Researcher: The target is the antitoxin HicB: MHTYQVDVTRDGKWWMITVPELNGYIGADGAINLSTVTQARRISEVPSQAKDFICTVTDMAPSEVDLHITIYVDDIDVTDRANKLAAERQTAERHAAAAAAEAKSLARELAARGVPVRDVGEVLGVSFQRAQQLISA

The starting minibinder is: SSPSNIKAFFEEEVEMYEEFLEVVEEEDDDGEFSEEIEEIKKILEKMEQLLEELGDSDDDEILMILFKLLRILQILARWLMKKIARARR

Predicted structure:
Amino acid sequence: MHTYQVDVTRDGKWWMITVPELNGYIGADGAINLSTVTQARRISEVPSQAKDFICTVTDMAPSEVDLHITIYVDDIDVTDRANKLAAERQTAERHAAAAAAEAKSLARELAARGVPVRDVGEVLGVSFQRAQQLISA
Amino acid sequence: SSPSNIKAFFEEEVEMYEEFLEVVEEEDDDGEFSEEIEEIKKILEKMEQLLEELGDSDDDEILMILFKLLRILQILARWLMKKIARARR
């Protein structure tokens, strides 16, 4: 298993894919690789195009090849920005799940102590129907 | 250096393969690889014609054909290098 660096840049309407480690790559038979660049029309094709290119040059099986993909559009590090966004979204999802669990817990505790469902809803800032759902679920 | 546009990129690739063929031809005294060399030359000539036809435009159909030819060129040149390496063992 080998992880190849894959540098992706945008030029016109094309994604240019550069695999620097293939520069001067010498195969087991002594053949020297000349070219380090391939392309994709759509960003979703980049992993398969890069892997196909690497396997063609190295004669490795696709299962032996991993990719580390870095994407730039001009000065924008798209990969970094997308990773940060995904992490922020995951954190927001965890907080939303925690808030939902706490709302359910509080609704049930209040109902168990005789608080009317209407008042439970007002405390939680939700409708009567939503409060009933939280208590019953 | 990183290419500033796709046409310049192709021009640099064509030049690189032409230099590769010059080296191969110098070492192929007996013409052992003349058929393979001729195949690659035909592809390079077609790429040069398309680059001239492209001019200063961004014609996506011409660019798509150029990318397909480059892929074929990459495969043929690597196969030729493998044949040369095996013949020298």

How does it sit?

Modeller: Its first and third helices lie against the target. Binder I6, F9, L63, M64 and F67 cover a patch around target W14 and M16, while binder M16, Y17 and F20 gather on target L34. Binder D60, R71 and K82 form salt bridges. Structures and binding effects here are all computational predictions, with no experimental measurements.

Researcher: Should the binder carrying I6V and L63K be considered a gain-of-binding variant?

Modeller: No, it loses much predicted binding. Binder I6 and L63 both pack on target W14, and the variant has no reliable pose. Shortening one and charging the other may spoil that patch, but their effects can't be separated.

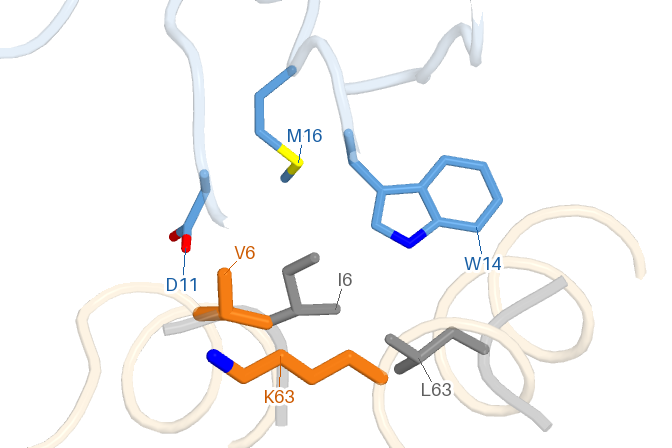
I6V and L63K near target D11, W14 and M16, with old side chains gray, new ones orange and target residues blue. Here and below, any dashes link polar atoms that lie close in one sampled model; only those that persist from model to model count as bonds in the text.

Researcher: Does A85L help or hurt?

Modeller: Neither, as predicted. Near the end of the third helix, alanine touches target G30. Leucine also reaches A31, without apparent benefit.

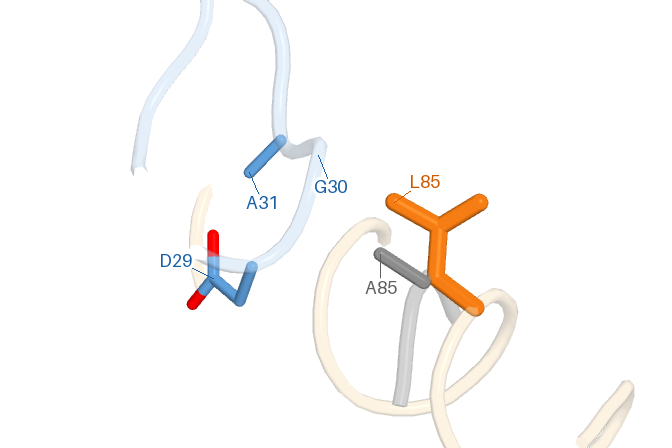
A85L beside target D29, G30 and A31.

Researcher: Does Y17F bring stronger binding than the parent sequence, our best so far?

Modeller: No, predicted binding weakens. Either ring packs on target L34, but binder K82 and A85 lose packing elsewhere. The missing hydroxyl may matter: it bonds to target S35 in some related models, though not the starting one.

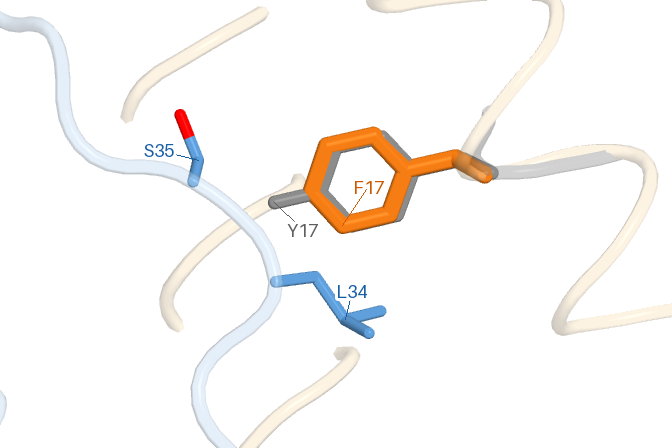
Y17F beside target L34 and S35.

Researcher: Describe the change in predicted affinity from L63Q with R89Q.

Modeller: It rises, and this becomes the parent sequence. Q63 keeps leucine's packing on target W14 and adds a hydrogen bond, as an amide can beside tryptophan. At the binder's tail, Q89 loses arginine's bond to the target A28 backbone. Binder Y17 also gains a bond to target S35. Q63 is a plausible cause, but this step doesn't isolate it.

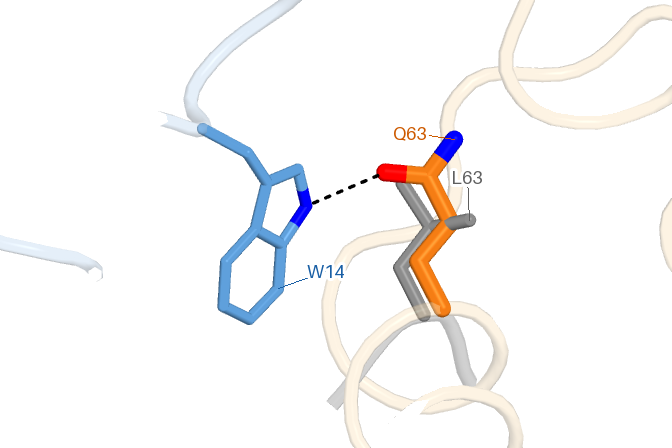
L63Q beside target W14.

Researcher: Is S4W a gain-of-binding variant?

Modeller: No, predicted binding drops sharply. Serine, just before the first helix, hydrogen-bonds to target D11. With tryptophan no dependable pose emerges, perhaps because the ring is too bulky there.

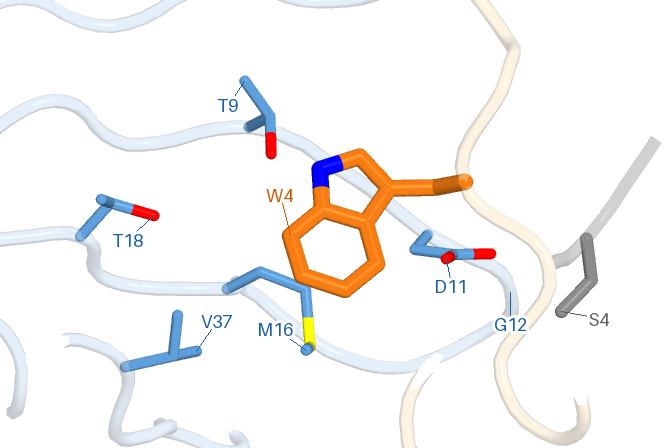
S4W laid onto the earlier pose, near target D11, G12 and M16.

Researcher: Does N5Q help or hurt?

Modeller: It is predicted to hurt. Both residues bond to target D11 through their own backbone. Farther away, binder Y17 loses its bond to target S35 and K82 its salt bridge to target D29, though the local contacts don't show why.

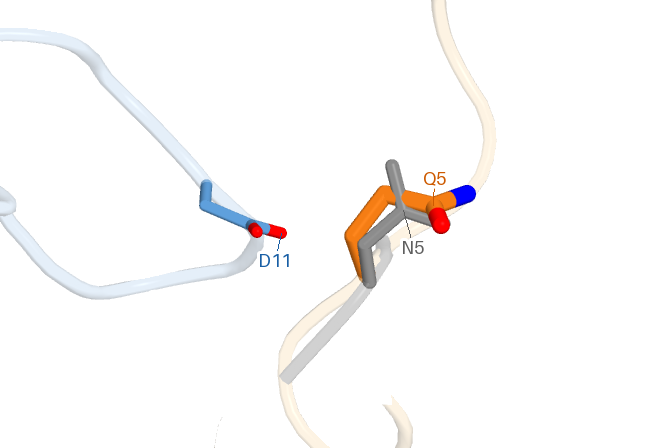
N5Q beside target D11.

Researcher: Does A77F bring stronger binding than the parent sequence?

Modeller: Yes, much stronger predicted binding results, and it is carried forward. Alanine, on the third helix, makes no lasting target contact, whereas phenylalanine packs on target L34, probably completing the hydrophobic cluster around it. Binder F20 also gains target I32 and R71 gains target F53, while R78, M81 and K82 give up some packing.

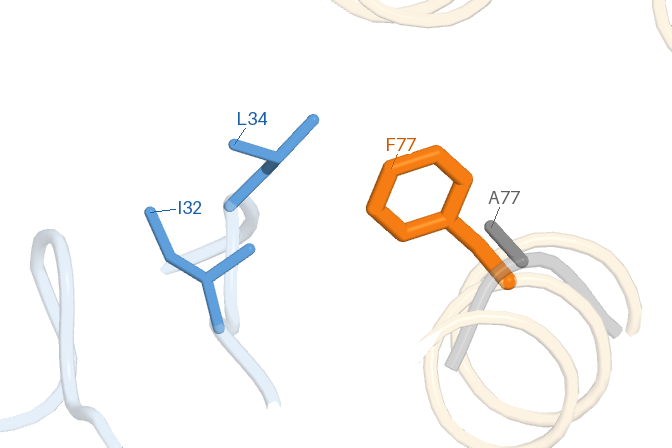
A77F beside target I32 and L34.

Researcher: How does predicted affinity change with A85L on this parent sequence?

Modeller: It falls steeply. Leucine again adds target A31 to G30, but now binder R78 loses its hold on target A31 and I32, and Y17 its bond to target S35. Bulk tolerated earlier may no longer fit once F77 is present.

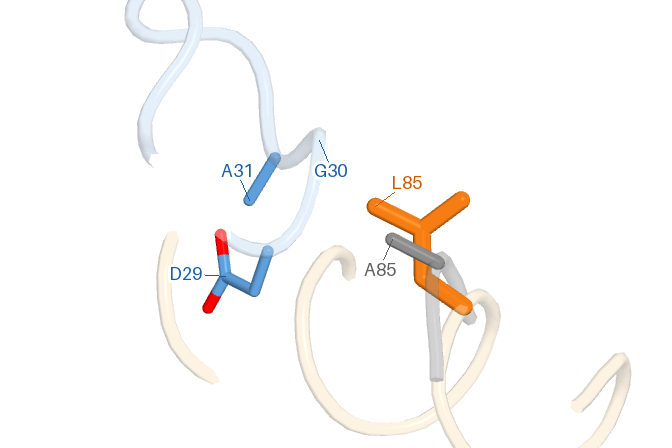
A85L beside target D29, G30 and A31.

Researcher: Should I6L with A85L count as a gain-of-binding variant?

Modeller: No, it loses predicted binding. L6 packs on target D11 and M16 just as isoleucine does, while L85 again reaches target A31 and binder R78 loses its bond to target I32. The contacts don't explain why the loss is milder than with A85L alone.

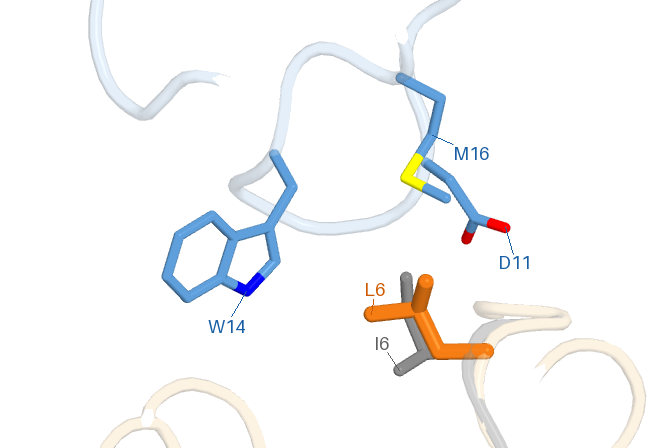
I6L near target D11, W14 and M16.

Researcher: Does I40V with M81Q help or hurt?

Modeller: The pair hurts predicted binding. Position 40, on the second helix, stays off the interface. Binder M81 packs on target A31 and I32; glutamine keeps A31 but trades the I32 packing for a backbone hydrogen bond. That may be a poor exchange, although I40V could also affect the binder's fold.

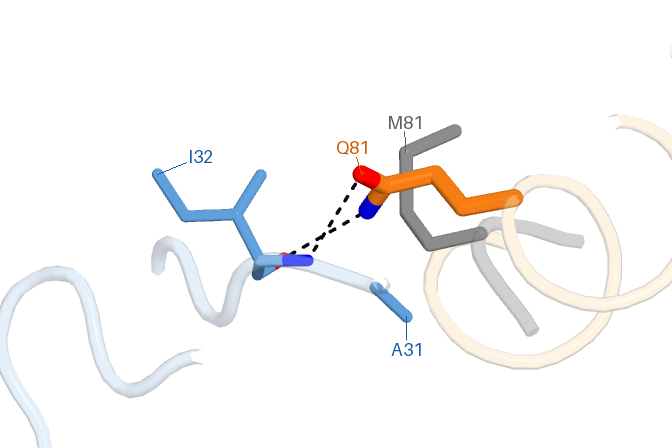
M81Q beside target A31 and I32.

Researcher: Does N5Y with F67E strengthen binding over the parent sequence?

Modeller: No, predicted binding weakens greatly. Binder N5 bonds to target D11, and F67 packs on target W14, M16 and Q39; the variant finds no convincing pose. A charge in that largely hydrophobic patch is the likelier culprit, but tyrosine may contribute.

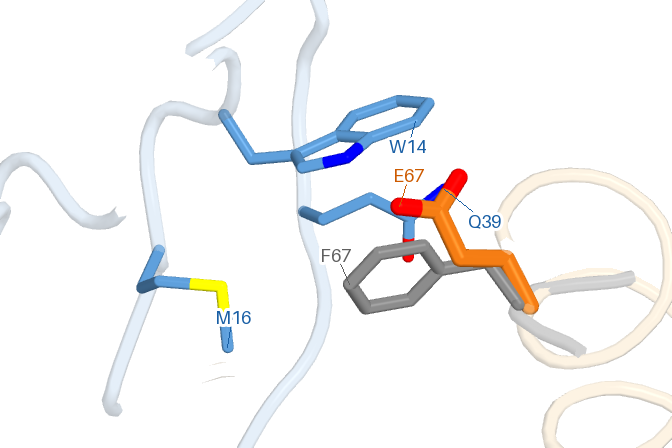
F67E laid onto the earlier pose, near target W14, M16 and Q39.

Researcher: Describe the change in predicted affinity from I65E.

Modeller: It holds steady, so I65 stays. Although on the third helix, neither side chain keeps contact with the target, which probably explains why charge is tolerated.

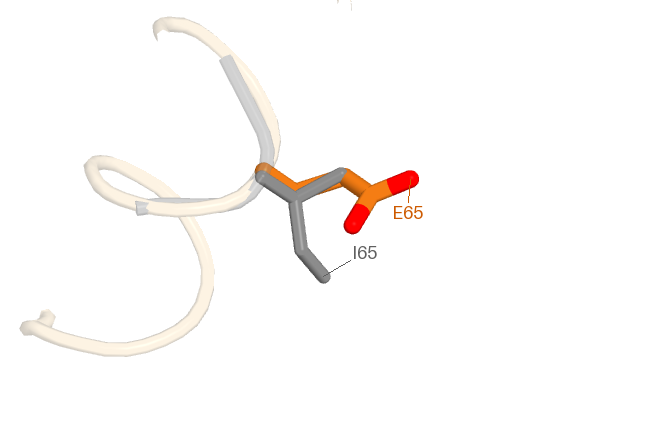
I65E, with no target residue close enough to draw.

Researcher: Is F67M with Q89S a gain-of-binding variant?

Modeller: No, it loses a great deal of predicted binding. Methionine still touches target W14, M16 and Q39, but a flexible chain may fill that patch less well than a ring. Serine drops the bond that Q89 makes to the target D29 backbone in this parent sequence, and binder R71 and Q74 leave target F53. Either substitution could be responsible.

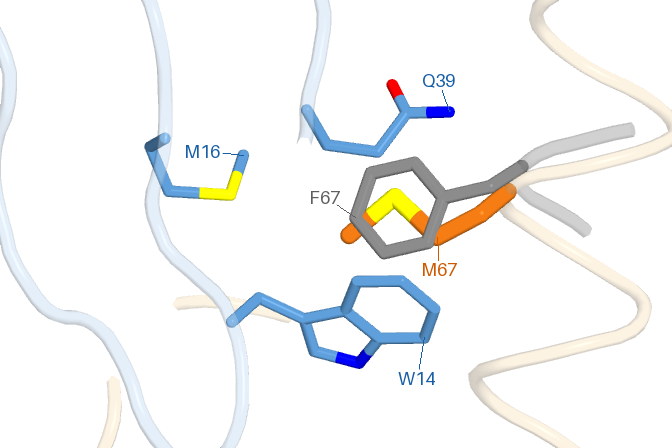
F67M beside target W14, M16 and Q39.

Researcher: Does F9Y with K82L help or hurt?

Modeller: It hurts badly in the prediction. Y9 retains the packing on target M16 and V37, but brings a hydroxyl to hydrophobic neighbours. L82 packs on target D29 and A31 and loses lysine's salt bridge to target D59, which binder R78 takes up. Both changes could be costly.

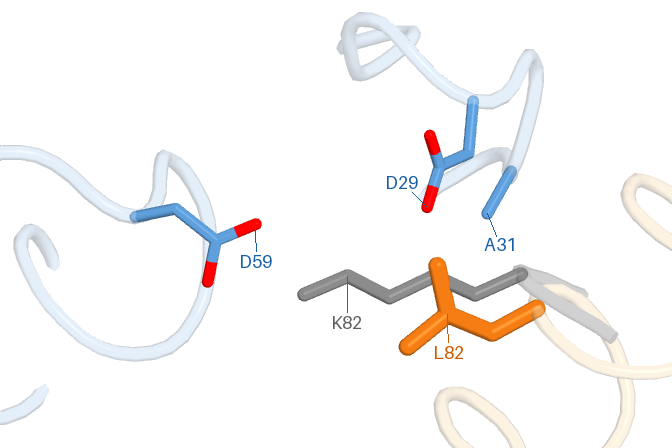
K82L beside target D29, A31 and D59.

Researcher: Does M64G with R78K bring stronger binding?

Modeller: No; predicted binding matches the parent sequence, which stays. Glycine all but loses methionine's contact with target W14. Arginine bonds to the target backbone at A31, I32 and V57, whereas lysine bonds to that of T56, packs on T56 and V57, and pairs with D59. The new contacts may offset the losses.

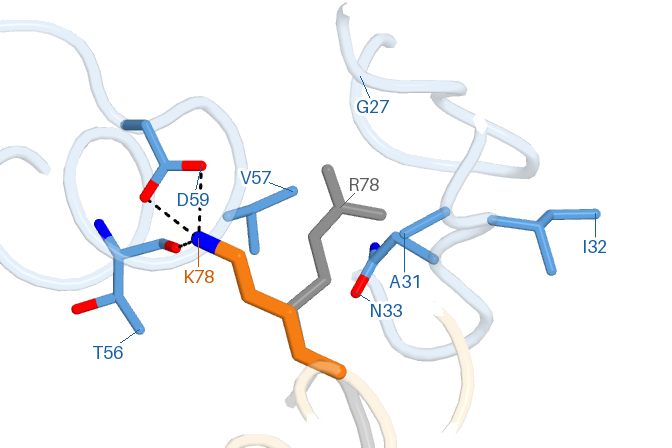
R78K near target A31, I32, T56, V57 and D59.

Researcher: How does predicted affinity change with Y17W and Q89H?

Modeller: It falls. Tyrosine packs on target L34 and bonds to S35, but tryptophan only packs on S35. Binder M16 and F77 also lose target L34, suggesting that the larger ring disrupts the cluster. Histidine's loss of the bond to target D29 may contribute.

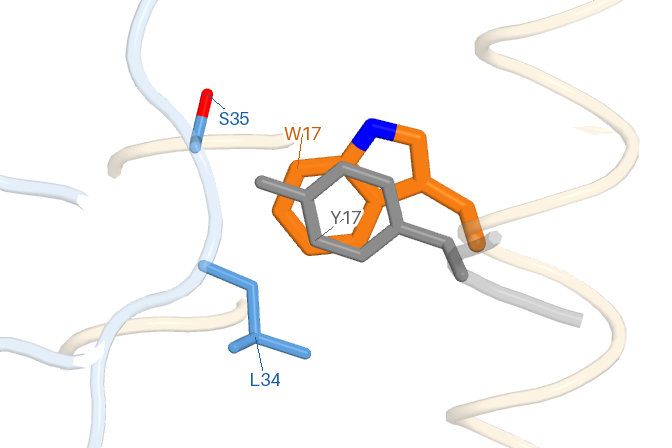
Y17W beside target L34 and S35.

Researcher: Should F20Y with Q74N be considered a gain-of-binding variant?

Modeller: No, predicted binding is unchanged. Y20 keeps target L34 but loses I32. The shorter N74 gives up bonds to target S35 and V37 and packing on F53, and bonds to N33 instead. Binder R78 loses backbone bonds here too, so their loss alone probably can't explain the earlier declines.

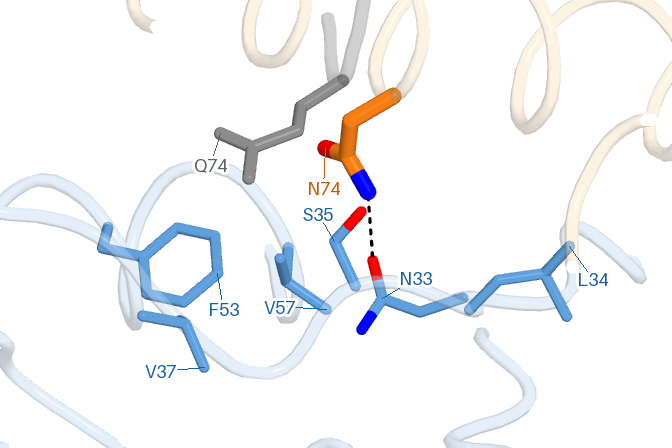
Q74N near target N33, S35, V37 and F53.

Researcher: Which design is best overall?

Modeller: The one carrying L63Q, A77F and R89Q, predicted to bind far better than the start, with a confidently modelled interface: SSPSNIKAFFEEEVEMYEEFLEVVEEEDDDGEFSEEIEEIKKILEKMEQLLEELGDSDDDEIQMILFKLLRILQILFRWLMKKIARARQ

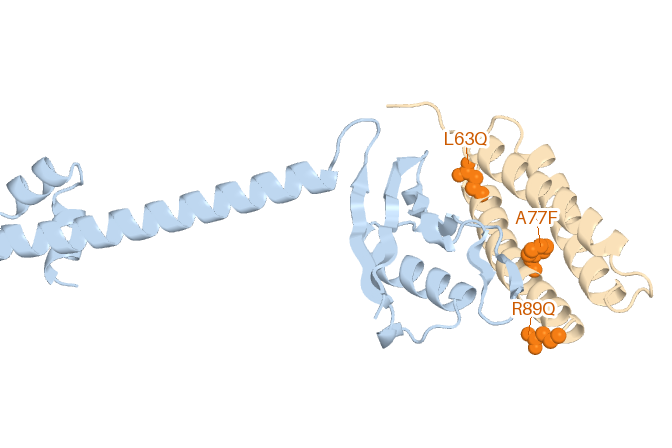
The final complex, with the target pale blue, the binder pale orange and side chains differing from the start as orange spheres.

Researcher: What does this target want from a binder?

Modeller: The predictions favor hydrophobic cover on two patches. Target L34 takes binder M16, Y17, F20 and F77, with phenylalanine at 77 the clearest single gain and tyrosine preferred at 17. The patch around target W14 and M16 takes binder I6, F9 and F67, with Q63 adding a hydrogen bond, though that evidence comes from paired substitutions.

Around these, the predictions favor keeping binder S4 and N5 by target D11, M81 on target I32, and the salt bridges from binder D60, R71 and K82 to target R41, D52 and D59. Binder positions 64, 65, 74 and 78 appear more forgiving. The models discourage bulk at 4, leucine at 85 alongside F77 and, less certainly, tryptophan at 17 or charge at 63 and 67.